Our target today is the beta subunit of prefoldin from an archaeon, possibly one domain of it; prefoldin is a chaperone that captures unfolded proteins and passes them on for folding. Here is the target sequence: MEKRQSSASGRAQQLIQQLQVLGERLSLFKQRKREIERALEELKELQQEEPEVYRFIGSSVLIKESKGEVIESLEEELPMIKSQIKTLERQTRAGRQQLGKLLREAEEGK

The binder is a minibinder of 85 residues, and this is the starting design: SEEEEEEEEEEEKKERLIELLRLLLRAFDEFQEALDELEEAEEESPESPPSFGESPGEERAERNVRRAQRMSQYAASLVLDFLQQ

This is the structural model for those sequences.
Amino acid sequence: MEKRQSSASGRAQQLIQQLQVLGERLSLFKQRKREIERALEELKELQQEEPEVYRFIGSSVLIKESKGEVIESLEEELPMIKSQIKTLERQTRAGRQQLGKLLREAEEGK
Amino acid sequence: SEEEEEEEEEEEKKERLIELLRLLLRAFDEFQEALDELEEAEEESPESPPSFGESPGEERAERNVRRAQRMSQYAASLVLDFLQQ
């Protein structure tokens, strides 16, 4: 015989925890989006091409590339970040709607 | 009687849960509004960056997002703590 509170409570806990994770991810992706947009604006305002080959730096193999290559890479990443933001916003909105349903059911004496 | 006390305790818990869920939903709605306002502020200030900085409107909107997110996380923790009792 299951406890009524523990079964419905478990679903509410999972929903709320999911919404917290979604909110954290959404903030991180929006921050990345702002970083990319700011970098693109700054790089495009620099008219001078700097013919630098980016060095490998650090623990991973990093190549410091020309301004044009950095712009191209950021312009490829930006739409993927925007798509992830839209997905996260839809999931957050859906979860908020489920919380609203739980609230309405509780208010109606269920 | 014991049955009446259990019924009153369940009703009090239900009322508390309703209060906490209302708080949480309000916090999520404010968080969503803050995110929308930040997006609008970013679109209205495309002349960045003459100085690398965010406009005052973007800075304010970003602070509002952080505050609203903290409020939503706090409200969620209150509900989770209540549900785990």

Everything I show is computed, not measured: the structures are models, and each effect I report rests on how a structure prediction model scores the interface.

Let's look at how the starting design sits. It uses two helices joined by a loop, against two helical stretches of the target, one early in its chain and one late. Along binder helix 1, Leu21, Leu24, Leu25 and Phe28 lie against a largely greasy strip of the target made of Leu19, Leu99 and Leu103, with Arg96 alongside. Toward the end of helix 2, Ala76, Val79, Leu80 and Leu83 cover target residues Ala12, Gln13, Ile16, Gln17 and Gln20. Around these patches run charge pairs: binder Arg22 with target Glu107, Asp29 with Arg96, Glu42 with Lys33, Glu54 with Arg38, and Glu62 with Arg34.

The first mutant is V79S, in helix 2. It is predicted to be neutral, so the starting design stays in place. Val79 rests against target Ile16, while the smaller, polar serine only grazes it. Losing that greasy contact costs little in the prediction, perhaps because neighbors such as Leu80 still cover Ile16.

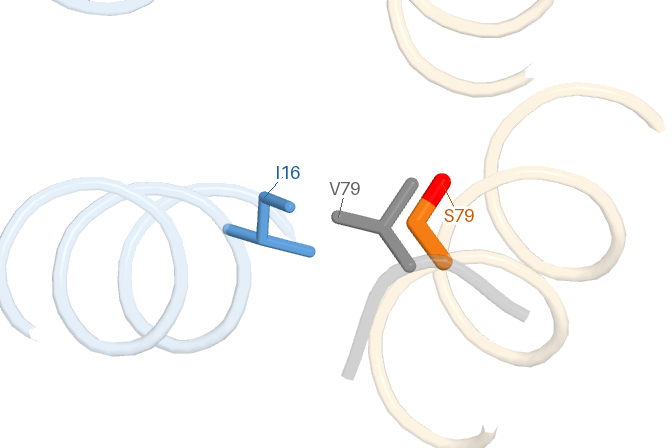
V79S in close-up, with the old side chain in gray, the new one in orange and target Ile16 in blue. Each close-up shows one of several predicted models, with close polar atoms joined by dashes; only those that persist from model to model count as bonds in the text.

Next comes S48A, in the loop. Predicted affinity is essentially unchanged, and the starting design is kept. Neither Ser48 nor Ala48 has a steady contact with the target. The swap removes a small polar group that isn't working at the interface, which fits the flat result.

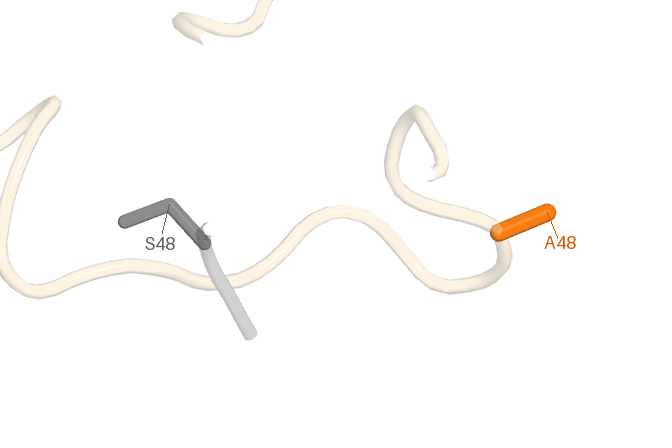
S48A in close-up, with the old binder laid onto the new pose and no target residue near enough to be drawn.

The third mutant is S72E, in helix 2. It scores above the starting design and becomes the best design so far. Ser72 has no steady target contact, and Glu72 does little more than brush target Gln20. Elsewhere in the model, binder Phe31 now packs against Gly23 and Glu39 pairs with Lys30, while Phe28 lets go of Leu99. The direct contact is too slight to explain the gain, so I leave the cause open.

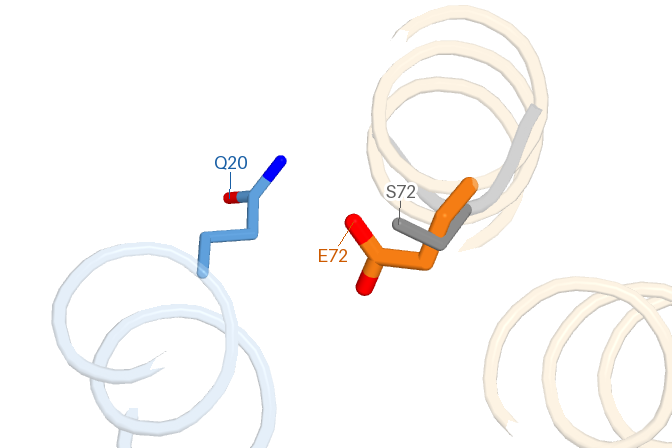
S72E in close-up, with target Gln20 drawn.

Now E42S, in helix 1, tested on top of S72E. The substitution is predicted to be beneficial, and it is carried forward. Glu42 packs against target Arg34 and forms a salt bridge with it, but it also sits near Glu37, a like charge. Ser42 keeps the packing and gives up the charge, and binder Glu39 loses its bridge to Lys30 as well. One possible reading is that relief from Glu37 outweighs the lost attraction.

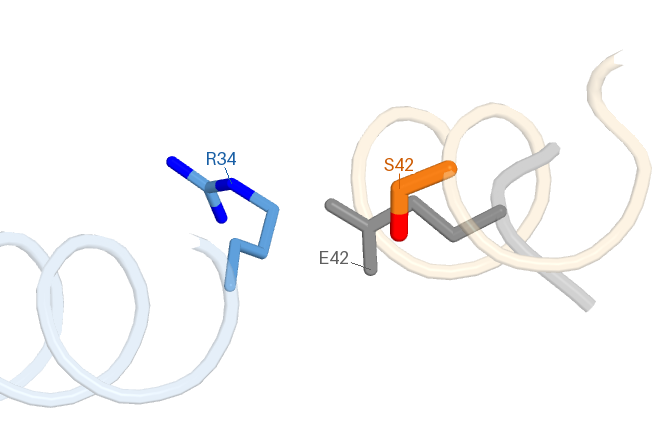
E42S in close-up, beside target Arg34.

The next mutant carries four substitutions, K14L/E39R/E54Q/E58P. Predicted affinity falls sharply, and the best design so far stands. Leu14 actually packs more fully than Lys14 did, against Ala106, Gly109 and Lys110. The other changes remove acids: Glu39 had bridged Lys33, and Glu54 and Glu58 had both bridged Arg38. Arg39 now sits close to Lys30, positive against positive. Loss of favorable charge is a likely contributor, but the mutant can't say which substitution does the damage.

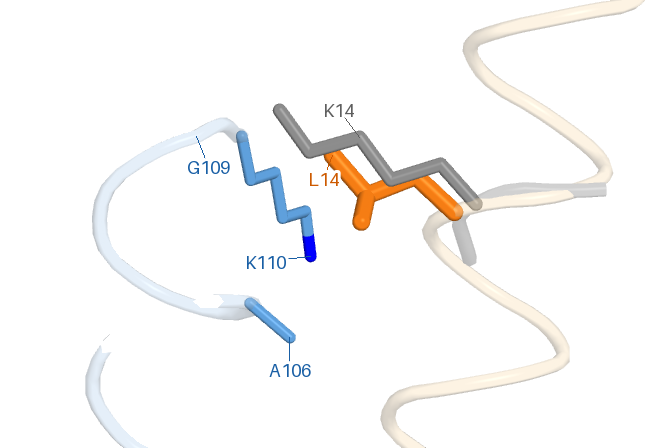
K14L in close-up, with target Ala106, Gly109 and Lys110.

L35M is a gentler change, in helix 1. It is predicted to be neutral, and the best design so far is unchanged. Leucine and methionine both pack against target Leu26 and Ser27. They are similar in size and both greasy, so an even result is what one would expect.

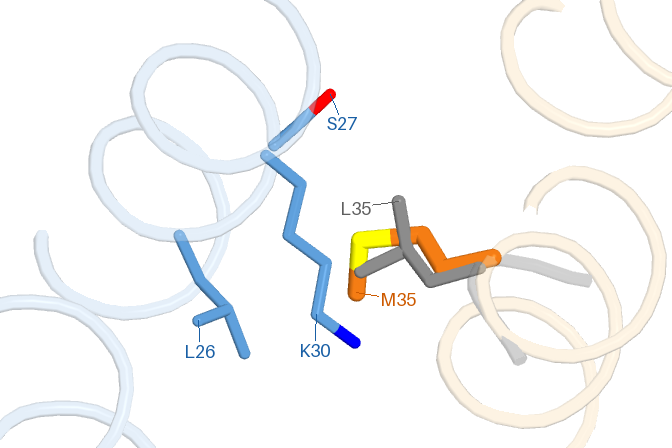
L35M in close-up, with target Leu26, Ser27 and Lys30.

Back in the loop, we have S51G. This one scores level with the best design so far, which is retained. Ser51 only grazes target Glu42, and Gly51 has no side chain to reach it. With so little contact to begin with, there is little to lose.

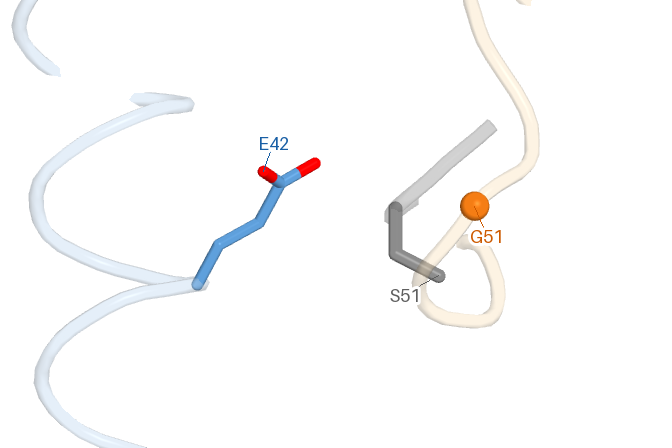
S51G in close-up, near target Glu42.

D36P puts a proline into helix 1. The result is a predicted loss, and Asp36 stays. The aspartate forms a salt bridge with target Lys30; proline has no charge and merely touches that lysine. Ser42, further along the helix, also loses its packing on Arg34. Proline fits poorly inside a helix, so both the missing charge and a disturbed helix may contribute.

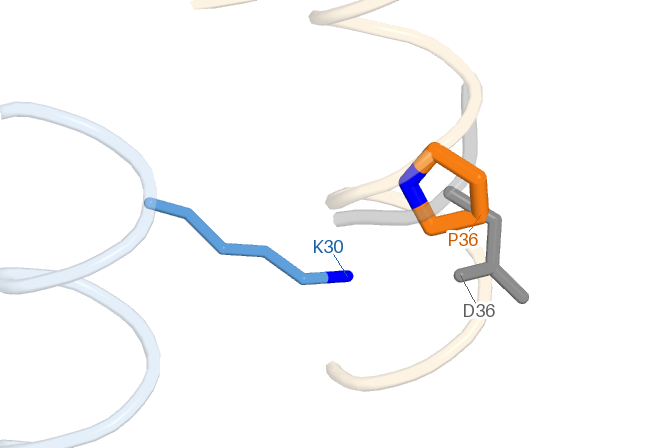
D36P in close-up, with target Lys30.

With R22K, one basic residue replaces another in helix 1. Predicted affinity holds steady, and arginine remains in the best design so far. Either side chain packs against target Leu103 and forms a salt bridge with Glu107. The positive charge opposite Glu107 is preserved, which probably accounts for the tie.

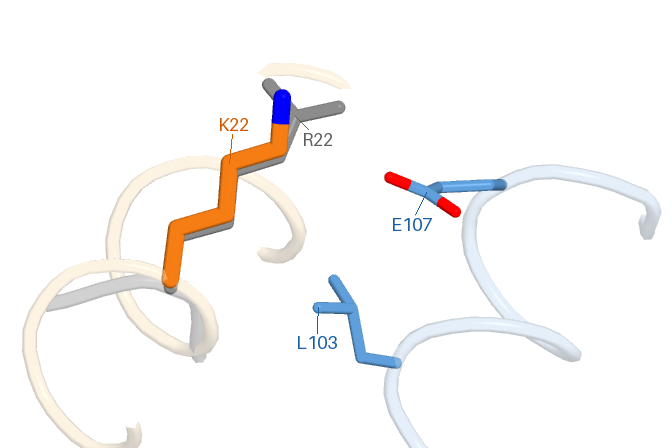
R22K in close-up, between target Leu103 and Glu107.

The next mutant combines R22H/E39N/V65F/Q69N. It scores below the best design so far, and none of the four is kept. His22 still packs on Leu103 but has a hydrogen bond to Glu107 where arginine had a salt bridge. Asn39 hydrogen-bonds to target Lys30 and Glu89, replacing the bridge from Glu39 to Lys33. Phe65 gains packing on Ser27 and Lys30, and Asn69 touches the target about as lightly as Gln69 did. Around them, Asp36 loses its bridge to Lys30 and Phe31 shifts from Gly23 to Leu26. Weakened charge pairing may matter here, though the share of each substitution is unknown.

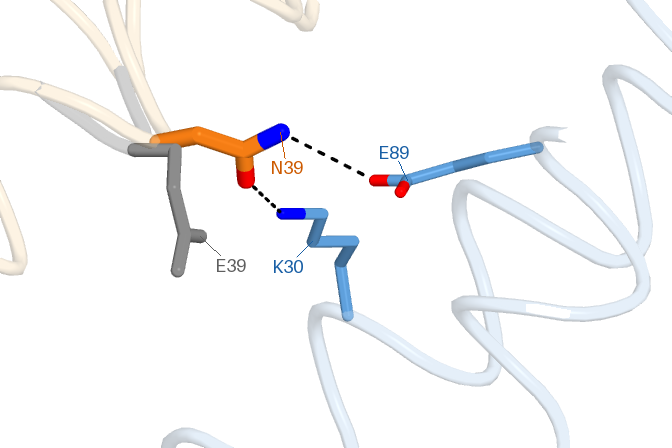
E39N in close-up, with the old binder laid onto the new pose and target Lys30 and Glu89 drawn.

Another group follows: F28Q/S42E/P50E/Q73S. Predicted affinity drops heavily, and the best design so far holds its place. Phe28 packs against target Leu19, Thr92 and Arg96, while Gln28 keeps only Arg96. Glu42 brings back the salt bridge to Arg34, and Ser73 forms a hydrogen bond with Gln20. Position 50 has no steady contact before or after. Meanwhile Asp36 and Glu39 lose their bridges to Lys30 and Lys33, and Leu38 loses its packing on Arg34. Swapping a greasy aromatic ring for a polar chain is a plausible part of the loss, but it isn't isolated.

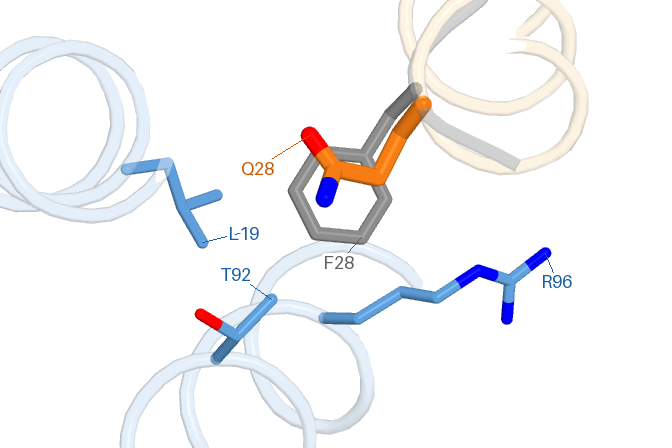
F28Q in close-up, with target Leu19, Thr92 and Arg96.

We return to Val79 with V79M. The substitution is predicted to be neutral, as serine was there, and valine stays. Methionine packs against target Ile16 just as valine does. Across both variants, the prediction seems insensitive to what this side chain offers Ile16.

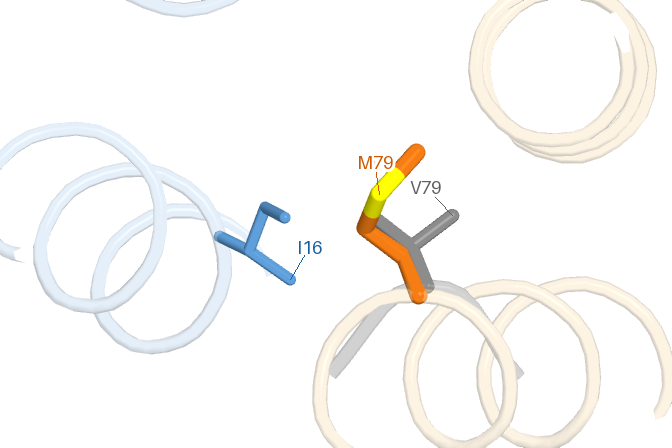
V79M in close-up, with target Ile16.

One residue along is L80T. Again predicted affinity hardly moves, and Leu80 is retained. Leucine packs against target Gln13, Ile16 and Gln17; threonine, smaller and more polar, just reaches Gln13 and Ile16. Nearby, Leu83 loses Ala12, while Gln84 picks up a hydrogen bond to Gln13. That new bond may offset some of the lost greasy contact.

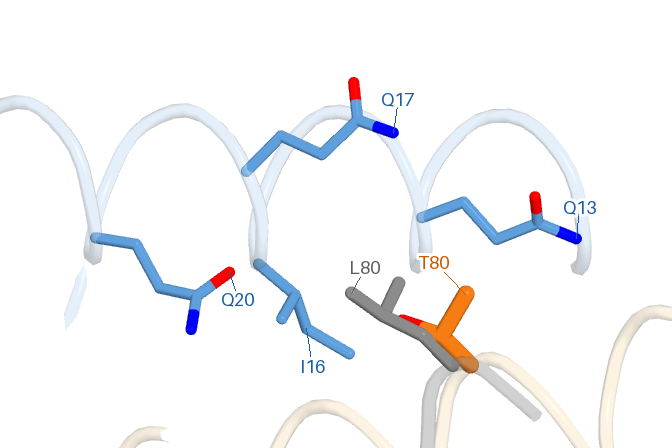
L80T in close-up, with target Gln13, Ile16, Gln17 and Gln20.

Here is E39V, position 39 on its own this time. It is predicted to be deleterious, and glutamate stays. Glu39 bridges target Lys33, although it also sits near the like-charged Glu37. Val39 packs against Lys30 but has no charge to offer. Glu54 gains a bridge to Arg34, and Ser42 loses its packing there. On a surface this rich in lysine and arginine, giving up an acid is the likeliest cause.

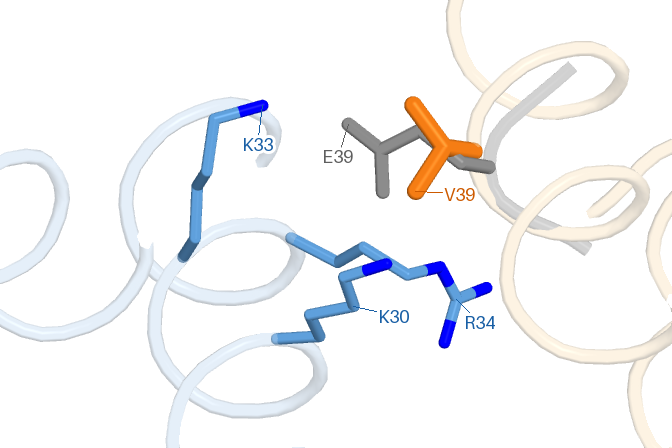
E39V in close-up, with target Lys30, Lys33 and Arg34.

F28Y/L35I/E58Q/E62L is the next mutant. It produces a large predicted loss, and the best design so far is untouched. Tyr28 forms hydrogen bonds to Thr92, including its backbone, and keeps Arg96, but it no longer packs on Leu19. Ile35 holds Leu26 and loses Ser27. Gln58 can't maintain the salt bridge to Arg38, and Leu62 exchanges a light touch on Gln31 for one on Arg34. Losing the charge at position 58 may hurt, as may the added polar group at 28; the combination doesn't separate them.

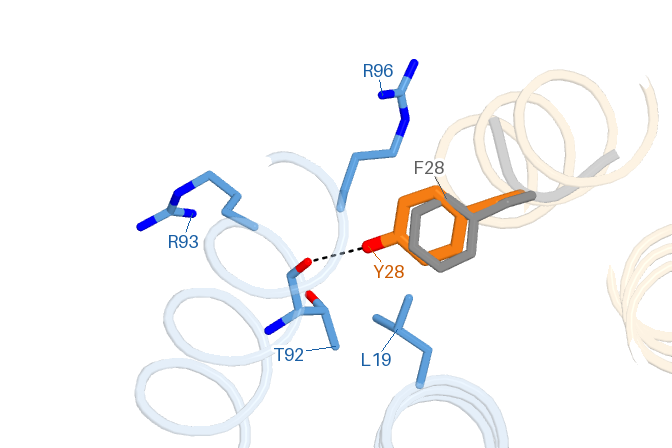
F28Y in close-up, with target Leu19, Thr92, Arg93 and Arg96.

Now a cluster at the end of helix 1 and in the loop: P46I/F52G/G53V/E54K. This mutant brings a predicted gain, and all four substitutions enter the best design so far. Pro46 has no steady contact, whereas Ile46 packs against target Glu37, Arg38 and Glu41. Lys54 gives up the salt bridge that Glu54 made with Arg38, and Gly52 and Val53 make only light contact. The unchanged Ser51 now packs on Glu41, and its backbone hydrogen-bonds to Arg38 and Glu45. The new packing and loop contacts plausibly outweigh the lost bridge, but credit belongs to the group.

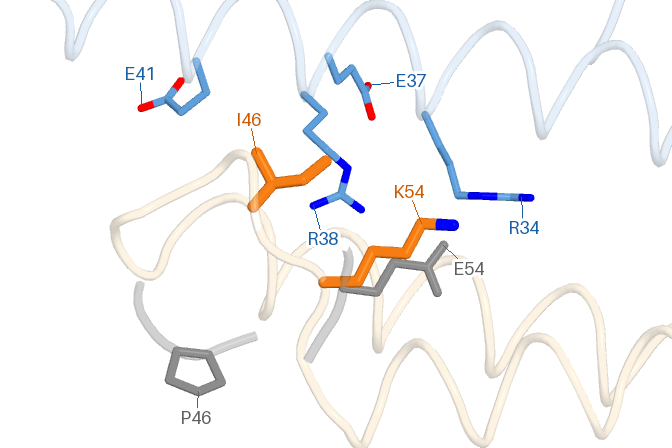
P46I and E54K in close-up, with the old binder laid onto the new pose and target Arg34, Glu37, Arg38 and Glu41 drawn.

With the loop in its new position, S51G is tested again. The outcome is predicted to be neutral once more, and serine stays. Ser51 now hydrogen-bonds to target Glu45 through its side chain as well as its backbone, and also engages Arg38 and Glu41. Gly51 keeps only the backbone bond to Glu45. That surviving bond may be enough to hold the score level.

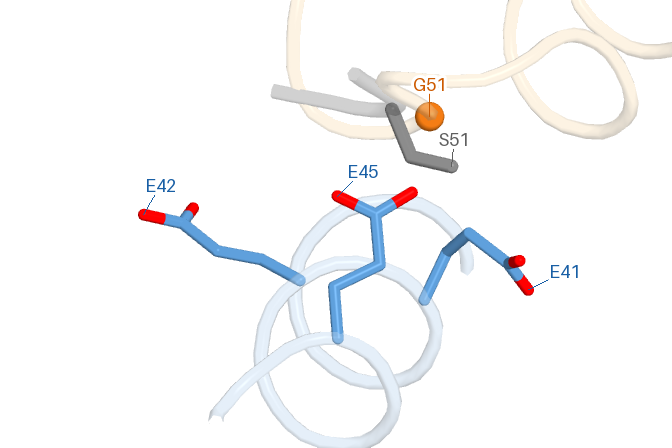
S51G in close-up, with target Glu41, Glu42 and Glu45.

That brings us to the overall best: the starting design plus S72E, E42S and P46I/F52G/G53V/E54K. It scores far above the start, and its interface is modelled with confidence. Its sequence is: SEEEEEEEEEEEKKERLIELLRLLLRAFDEFQEALDELEEASEESIESPPSGVKSPGEERAERNVRRAQRMEQYAASLVLDFLQQ

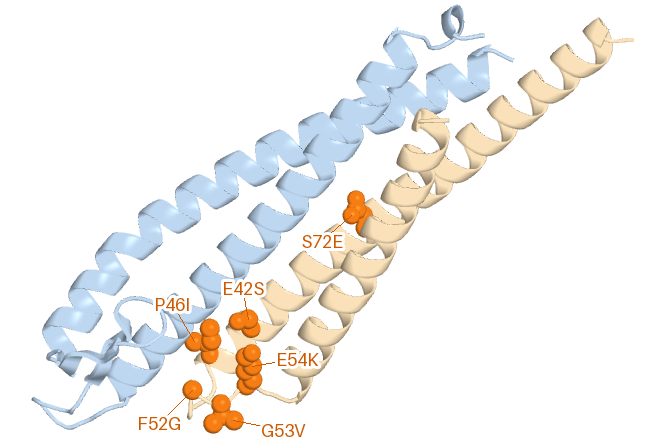
The whole final complex, with the target in pale blue, the binder in pale orange and the side chains that differ from the start as orange spheres.

So what does this target want from a binder, as far as the predictions can tell us? Along helix 1, they favor greasy side chains facing Leu19, Leu99 and Leu103. Leu21, Leu24, Leu25 and Phe28 fill that role. Polar replacements at 28 appear only in mutants that score far lower, always with other changes, so keeping phenylalanine is the cautious choice. At 35, leucine and methionine serve equally well beside Leu26.

Charge needs matching to its surroundings. Position 39 wants an acid near Lys30 and Lys33: valine alone lowers the prediction, and arginine and asparagine appear only in losing groups. Asp36 suits Lys30, and proline there is best avoided. Position 22 wants a positive charge facing Glu107, from either arginine or lysine. Glu58 pairs with Arg38 and is worth keeping, though its losses were never tested alone. An acid isn't always the answer, however: at 42, close to Glu37, serine is favored over glutamate.

Where helix 1 meets the loop, the predictions favor Ile46 with the remodeled loop, as a set. Glutamate at 72 also helps, for reasons the contacts don't reveal. Finally, positions 48, 51, 79 and 80 tolerate the single changes tried, so they offer room to adjust other properties, while any real effect on binding awaits experiment.